# A Nanobody Against a Vibrionaceae DUF3024 Protein

The target is a DUF3024 domain-containing protein from Vibrionaceae, possibly one domain of a longer chain.

Target sequence: MTFSIEEKSDYEVAIKKLLENRAERAKSNGVDLGYRFKRHSIEIFECHPSELHEAGYFEFKVAKVTFVKTKQHWNIYRITGNLKWVSYRRCPGVVALNDALTVIEQDEDRLFWGVAC

Starting nanobody: QVQLQESGGGLVQAGGSLRLSCVASGRISSNIIMVWFRQAPGKERKFVAAILSHRVTLAESVKGRFTISRDNAKNTVHLQMNSLKPEDTAVYYCHSYDTSTKEHYWGKGTQVTVSS

Predicted starting complex, target first:
Amino acid sequence: MTFSIEEKSDYEVAIKKLLENRAERAKSNGVDLGYRFKRHSIEIFECHPSELHEAGYFEFKVAKVTFVKTKQHWNIYRITGNLKWVSYRRCPGVVALNDALTVIEQDEDRLFWGVAC
Amino acid sequence: QVQLQESGGGLVQAGGSLRLSCVASGRISSNIIMVWFRQAPGKERKFVAAILSHRVTLAESVKGRFTISRDNAKNTVHLQMNSLKPEDTAVYYCHSYDTSTKEHYWGKGTQVTVSS
């Protein structure tokens, strides 16, 4: 099962609004922010342009949030050096997507974003 | 100015492992992307793996088999290559990109040959 078109639209608005400052800082350093929907997850990543890469950019994963329908909450994950998603220990889950995006935006432990973002 | 020196290439049978190293002449600061590229004879250079600070990305063709890491104390980046295939045969190049100065630096490359 995946998110509905209506859910994706609402989530896109939240993503753009709550990560706006990160997107502006990244852009000023030549980096774009991206996101994608996968099943009941939203993956957030940095796109670092490169003419040397076949796709035109390097993708560095930032965060994943997964909606757990049975618990009606969002799990928050960070990426490891082995490209494994692991629970964010400081705040593993929240009820509202906006709260999850705020936790990611604030990045209190400096585990999500690179220095350019 | 950054100078890069690769090592660790060689001949290995399919299914084997190799560990490449790239030593930088200076500190690898948090705004430097360290990259491994590879180029097979007669083919275009292709991305393999990159590391920026502690964050990594891998080409799809090597996910699950290759790991990239860094040793800040030695200004070194490693590419651990497991489950090697003949298709991995190439010259492997270390590359650094300083995102603040926009400068690119290349190593001379190290040959990896995977025999069937």

The site covers target strands bearing Glu46, His48, Phe58 and Phe60, loops bearing Leu52 and His53, and neighboring patches around Asn29, Leu83 and the C-terminus. Numbering is sequential along each chain, without an antibody scheme. All complexes here are models, and all binding outcomes are predicted from them rather than measured.

## Step 1. Leu52→Phe/Leu58→Met

This CDR2 pair ranks worse than the start. Phe52 adds target His48 to the leucine's contact with Phe60, while Met58 stays against target Leu83. However, binder Ile33 loses Phe60 and Val56 loses Gly81, suggesting that the new side chains disturb their neighbors.

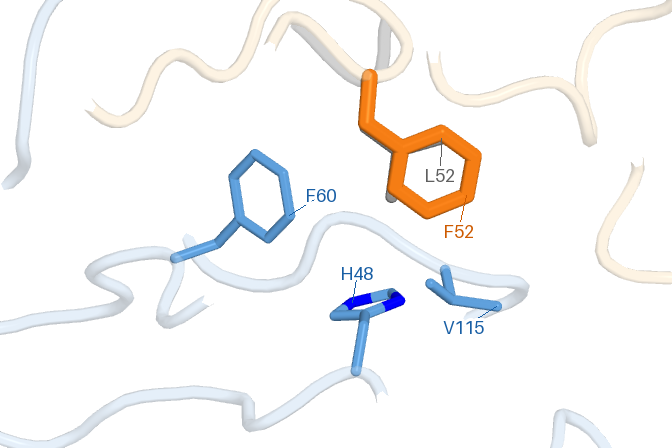
Leu52→Phe near target His48, Phe60 and Val115, with the old side chain gray, the new orange and target residues blue. Each close-up shows one of several predicted models, with close polar atoms joined by dashes; the text goes by what most predictions agree on, which may be fewer bonds.

## Step 2. Arg55→Leu

Predicted affinity rises, making this the best design so far. CDR2 position 55 gives up a salt bridge to target Glu46, keeps Phe60 and reaches Gly114. Binder Ala50 now meets Phe60, and His54 touches target Leu111 and hydrogen-bonds to its backbone. These gains apparently outweigh the lost charge pair.

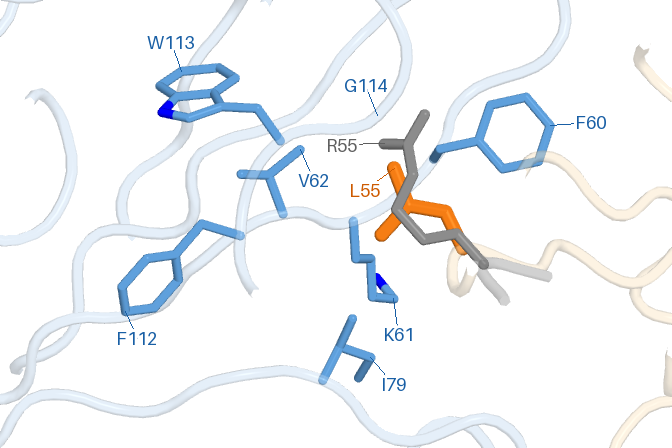
Arg55→Leu among target Phe60, Ile79, Trp113 and Gly114.

## Step 3. Asn31→Val/Ile33→Thr/Ile51→Met

The calculation disfavors this trio, and it is dropped. In CDR1, Val31 loses a faint contact with target Asn29, and Thr33 only grazes His48 and Phe60, where isoleucine rested firmly. CDR2 position 51 remains marginal to Phe60. Reduced nonpolar cover at 33 is a plausible cause, though not isolated.

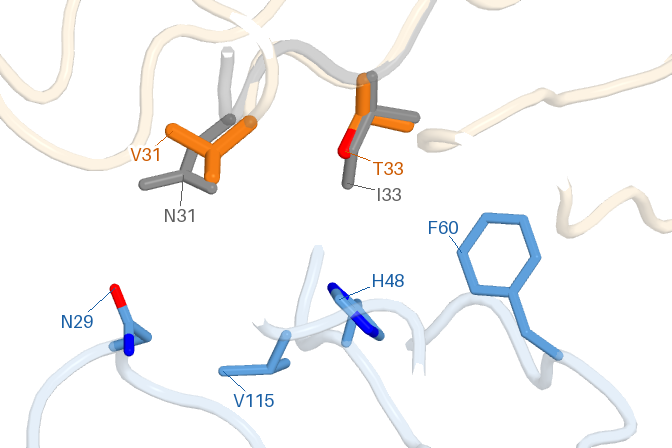
Ile33→Thr and Asn31→Val near target Asn29, His48 and Phe60.

## Step 4. Ile33→Leu/Leu55→Tyr

The variant ranks far worse and yields no reliable complex. Both original residues lie against target Phe60, with Ile33 also meeting His48 and Leu55 meeting Gly114. Altered branching or added bulk may spoil that fit.

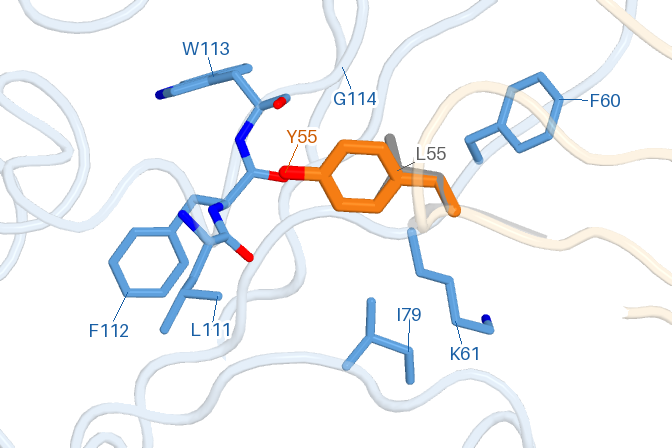
Leu55→Tyr, overlaid on the earlier pose, near target Phe60, Trp113 and Gly114.

## Step 5. Thr57→Asp

Predicted affinity falls, so threonine stays. This CDR2 position retains its Phe60 contact and its hydrogen bond to the target's Glu59 backbone. It now leans against Glu59 instead of Phe58, which binder Ile33 picks up. A short carboxylate may be poorly compensated here without an additional polar partner.

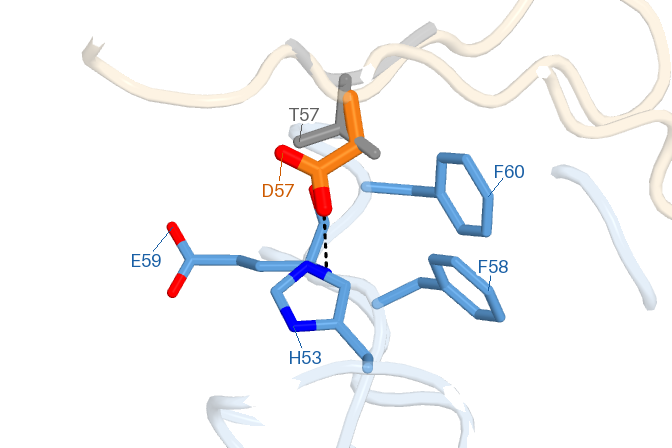
Thr57→Asp beside target His53, Phe58, Glu59 and Phe60.

## Step 6. Val56→Asp

This CDR2 mutation is predicted to be damaging and is discarded. Valine touches target Gly81 and Leu83, whereas aspartate keeps only Leu83. That largely nonpolar patch probably offers little in return for stripping water from a charge.

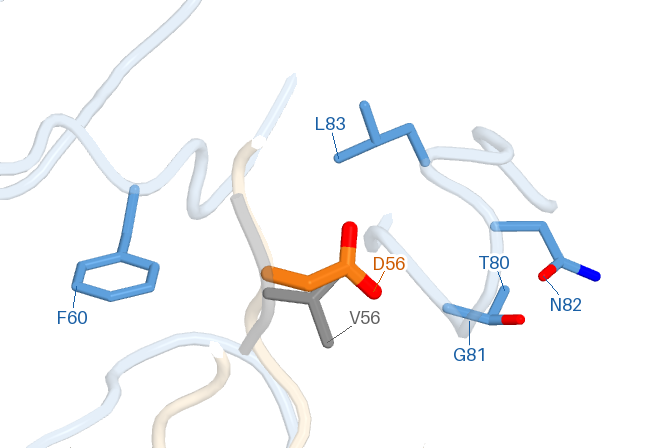
Val56→Asp near target Gly81, Asn82 and Leu83.

## Step 7. Thr57→Glu

The ranking is essentially unchanged, and threonine is retained. Glutamate preserves the backbone hydrogen bond and the contacts with target Phe58 and Phe60, adds contacts with His53 and Glu59, and hydrogen-bonds to His53. Binder Ile33 again gains Phe58. The extra methylene and the polar partner may explain why this acid fares better than aspartate did.

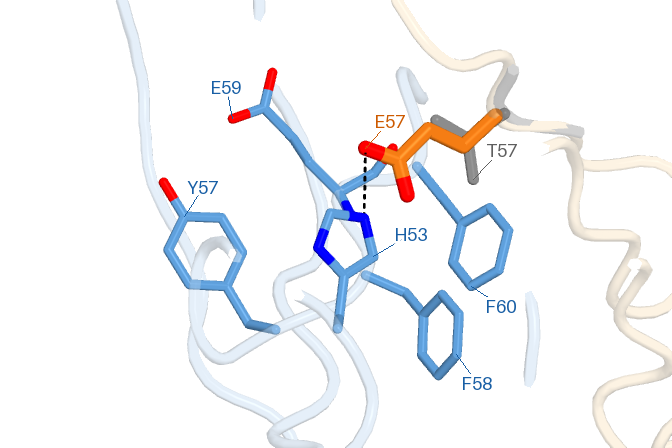
Thr57→Glu beside target His53, Phe58, Glu59 and Phe60.

## Step 8. Val35→Arg/Leu55→Met

The calculation strongly disfavors the pair, and the binding arrangement becomes uncertain. Val35 in CDR1 had rested against target Phe58, and Leu55 against Phe60 and Gly114. A long, charged arginine in valine's place seems the likelier problem, but methionine may contribute.

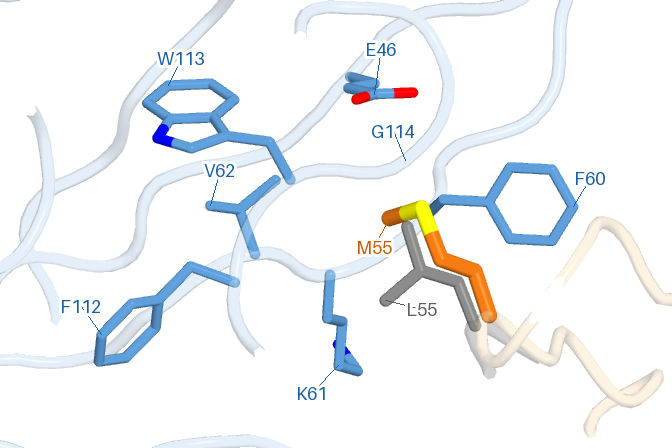
Leu55→Met near target Glu46, Phe60 and Gly114.

## Step 9. Leu52→Glu/Val56→Gln/Leu58→Met

This CDR2 variant ranks far worse, with no dependable placement on the target. In the best design so far, binder Leu52 covers target His48 and Phe60, Val56 meets Gly81 and Leu83, and Leu58 meets Leu83. Polar groups at 52 and 56 plausibly undermine this hydrophobic surface.

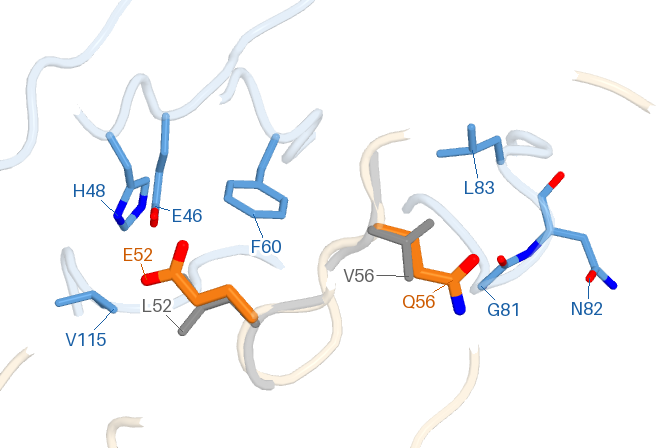
Leu52→Glu and Val56→Gln, overlaid on the earlier pose, near target His48, Phe60 and Leu83.

## Step 10. Thr99→Val/Ser100→Leu

The CDR3 pair is predicted to be advantageous and becomes the best design so far. Val99, like threonine, only brushes target Asn29 and His48, and now Ala116 too. Leu100 settles against Asn29, where serine had no lasting contact.

Binder Lys102 gains a hydrogen bond to the Asn29 backbone and framework Lys46 reaches target Glu54, although Leu55 leaves Gly114. Together, the nonpolar replacements appear to draw CDR3 into the interface.

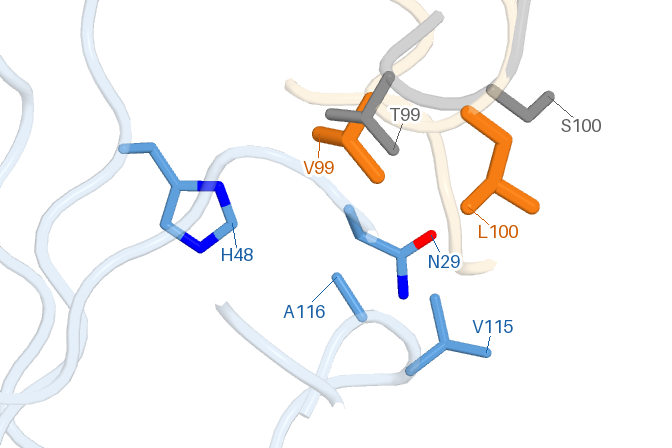
Thr99→Val and Ser100→Leu near target Asn29, His48, Val115 and Ala116.

## Step 11. Asn31→Ser/Leu55→Arg/Thr57→Asp

Predicted affinity rises, and all three mutations are carried forward. Position 31 remains in slight contact with target Val115. Arg55 keeps Phe60, restores the Glu46 salt bridge, touches Ile79 and hydrogen-bonds to the backbone of Phe60 and Lys61. Asp57 trades contact with Phe60 for Glu59, keeps its backbone hydrogen bond and gains one to His53.

Binder Ile33, Val99 and Leu100 gain contact with Phe58, His48 and Ala116, respectively. The framework lets go of target Glu54, and binder Leu52 loses His48.

Arginine and aspartate each ranked below an alternative earlier. Both now make hydrogen bonds they then lacked, which may explain the reversal, but no single mutation can be credited.

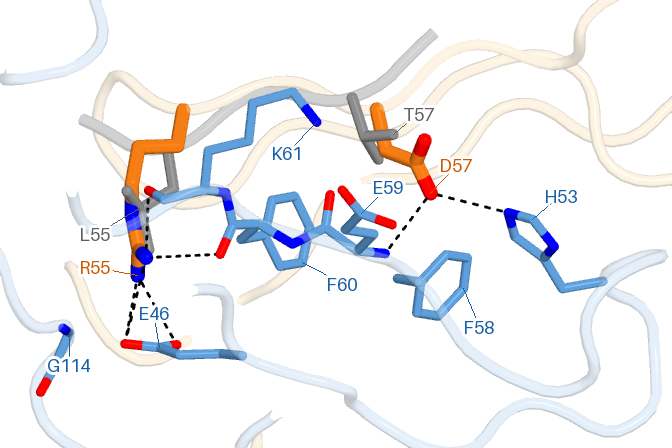
Leu55→Arg and Thr57→Asp near target Glu46, His53, Glu59, Phe60 and Lys61.

## Step 12. Ile33→Gln/Val35→Leu/Val99→His

The trio is predicted to be severely damaging, and no trustworthy complex emerges. Ile33 had spanned target His48, Phe58 and Phe60, with Val35 against Phe58 and Val99 against His48. These rings may need compact nonpolar partners rather than longer or more polar ones.

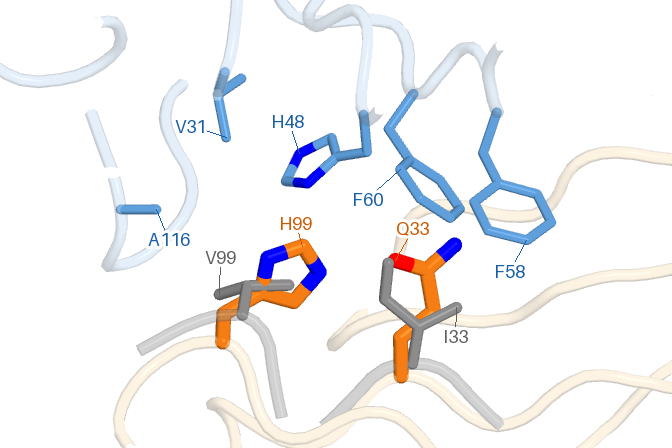
Val99→His and Ile33→Gln, overlaid on the earlier pose, near target His48, Phe58 and Phe60.

## Step 13. Asp57→Glu/Leu58→Val

Predicted affinity holds about level, and the pair is not adopted. Glu57 keeps aspartate's hydrogen bonds and adds contact with target His53 and Phe58, while the shorter Val58 scarcely reaches Leu83. The framework regains target Glu54 and binder His95 meets target Leu52, but Arg55 loses its bond to the Phe60 backbone. Gains and losses seem to cancel.

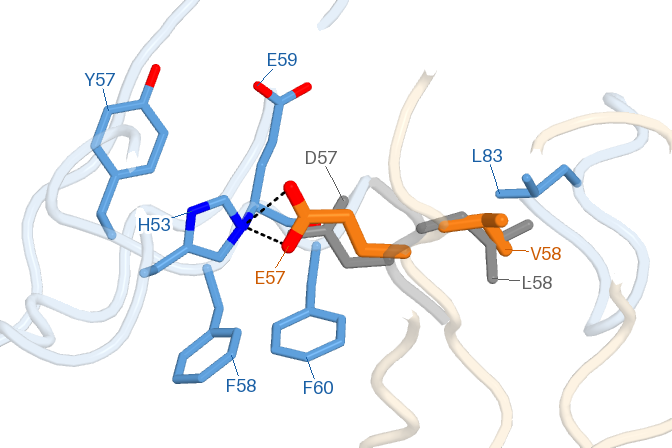
Asp57→Glu and Leu58→Val near target His53, Phe58, Glu59 and Leu83.

## Step 14. Val99→Gly/Leu100→Val/Lys102→Ser

This CDR3 variant ranks far worse. The shortened residues all disengage: 99 from target His48, 100 from Val115 and Ala116, and 102 from the Asn29 backbone. Binder His95 gains target Leu52, but Arg55 loses Ile79 and Asp57 loses its His53 hydrogen bond. The loop's reach therefore seems to support the wider interface.

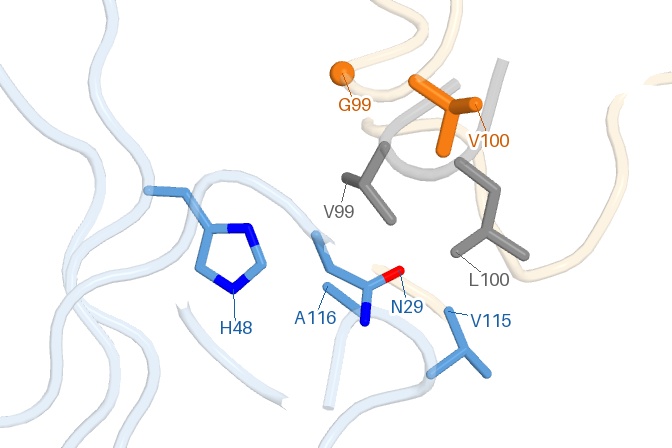
Leu100→Val and Val99→Gly near target Asn29, His48, Val115 and Ala116.

## Step 15. Ile51→Val

The mutation is predicted to be tolerated, with no clear gain, so isoleucine stays. Either residue at this CDR2 position only skims target Phe60, so removing a methylene probably costs little.

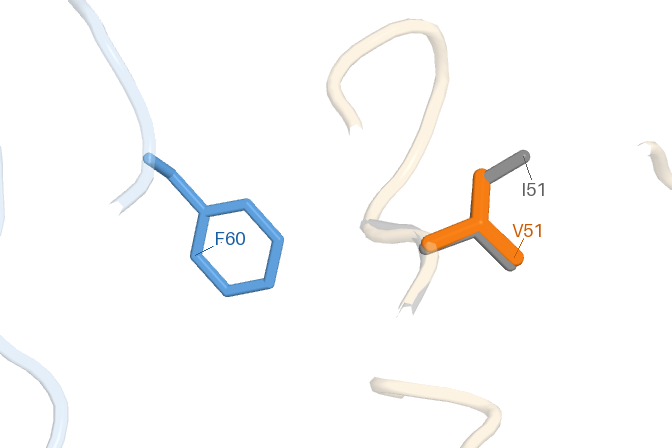
Ile51→Val near target Phe60.

## Step 16. Leu58→Phe

The calculation shows no real preference, and leucine is kept. Both binder side chains rest against target Leu83, and the larger ring finds no additional partner.

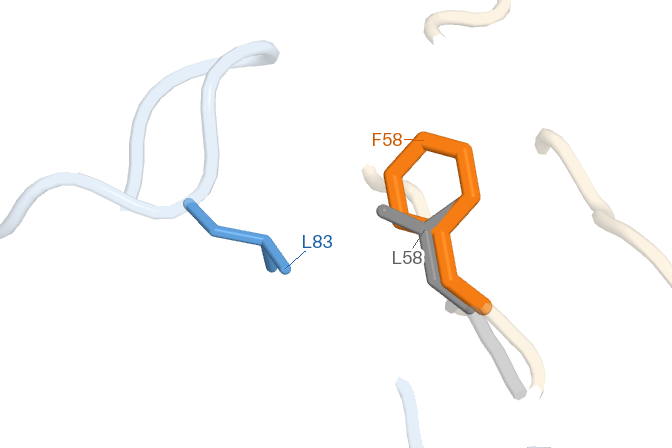
Leu58→Phe beside target Leu83.

## The Resulting Design

The best design overall comes from step 11. It carries Asn31→Ser/Thr57→Asp/Thr99→Val/Ser100→Leu, with the original Arg55 restored. It ranks far better than the start, and its interface is modeled with confidence.

Final nanobody: QVQLQESGGGLVQAGGSLRLSCVASGRISSSIIMVWFRQAPGKERKFVAAILSHRVDLAESVKGRFTISRDNAKNTVHLQMNSLKPEDTAVYYCHSYDVLTKEHYWGKGTQVTVSS

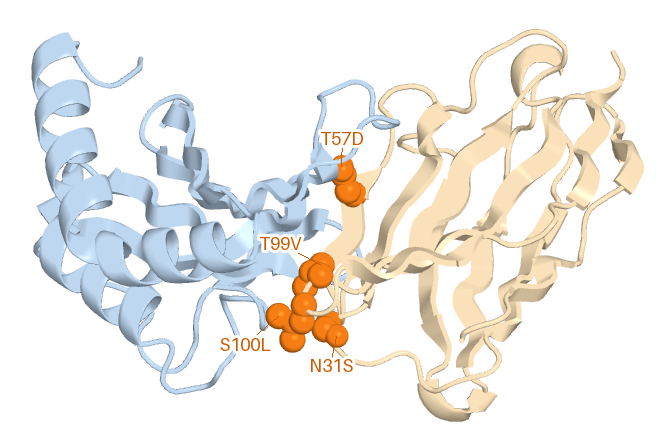
The whole final complex, with the target pale blue, the binder pale orange and side chains differing from the start as orange spheres.

## What This Target Wants

The predictions favor aliphatic cover for target His48, Phe58 and Phe60, supplied by binder Ile33, Val35, Ala50, Leu52 and Val99. Val56 and Leu58 extend this surface to target Leu83. In the framework, Phe37 and Trp106 meet target Leu52, and Phe47 meets His53 and Phe58, though these aromatics were never varied.

Charged residues appear most useful when they find several partners: Arg55 with target Glu46 and the nearby backbone, and Asp57 or Glu57 with His53 and the Glu59 backbone. In CDR3, the calculation favors nonpolar residues at 99 and 100, with Leu100 reaching the target's C-terminus, alongside Lys102 bonded to the Asn29 backbone. Binder position 51 accepts valine, and 58 accepts phenylalanine.

The predictions argue against an acid at 56 and against shortening the CDR3 contact residues together. Polar or bulkier replacements at binder positions 33, 35 and 52 also look risky, although they were tested only in combinations.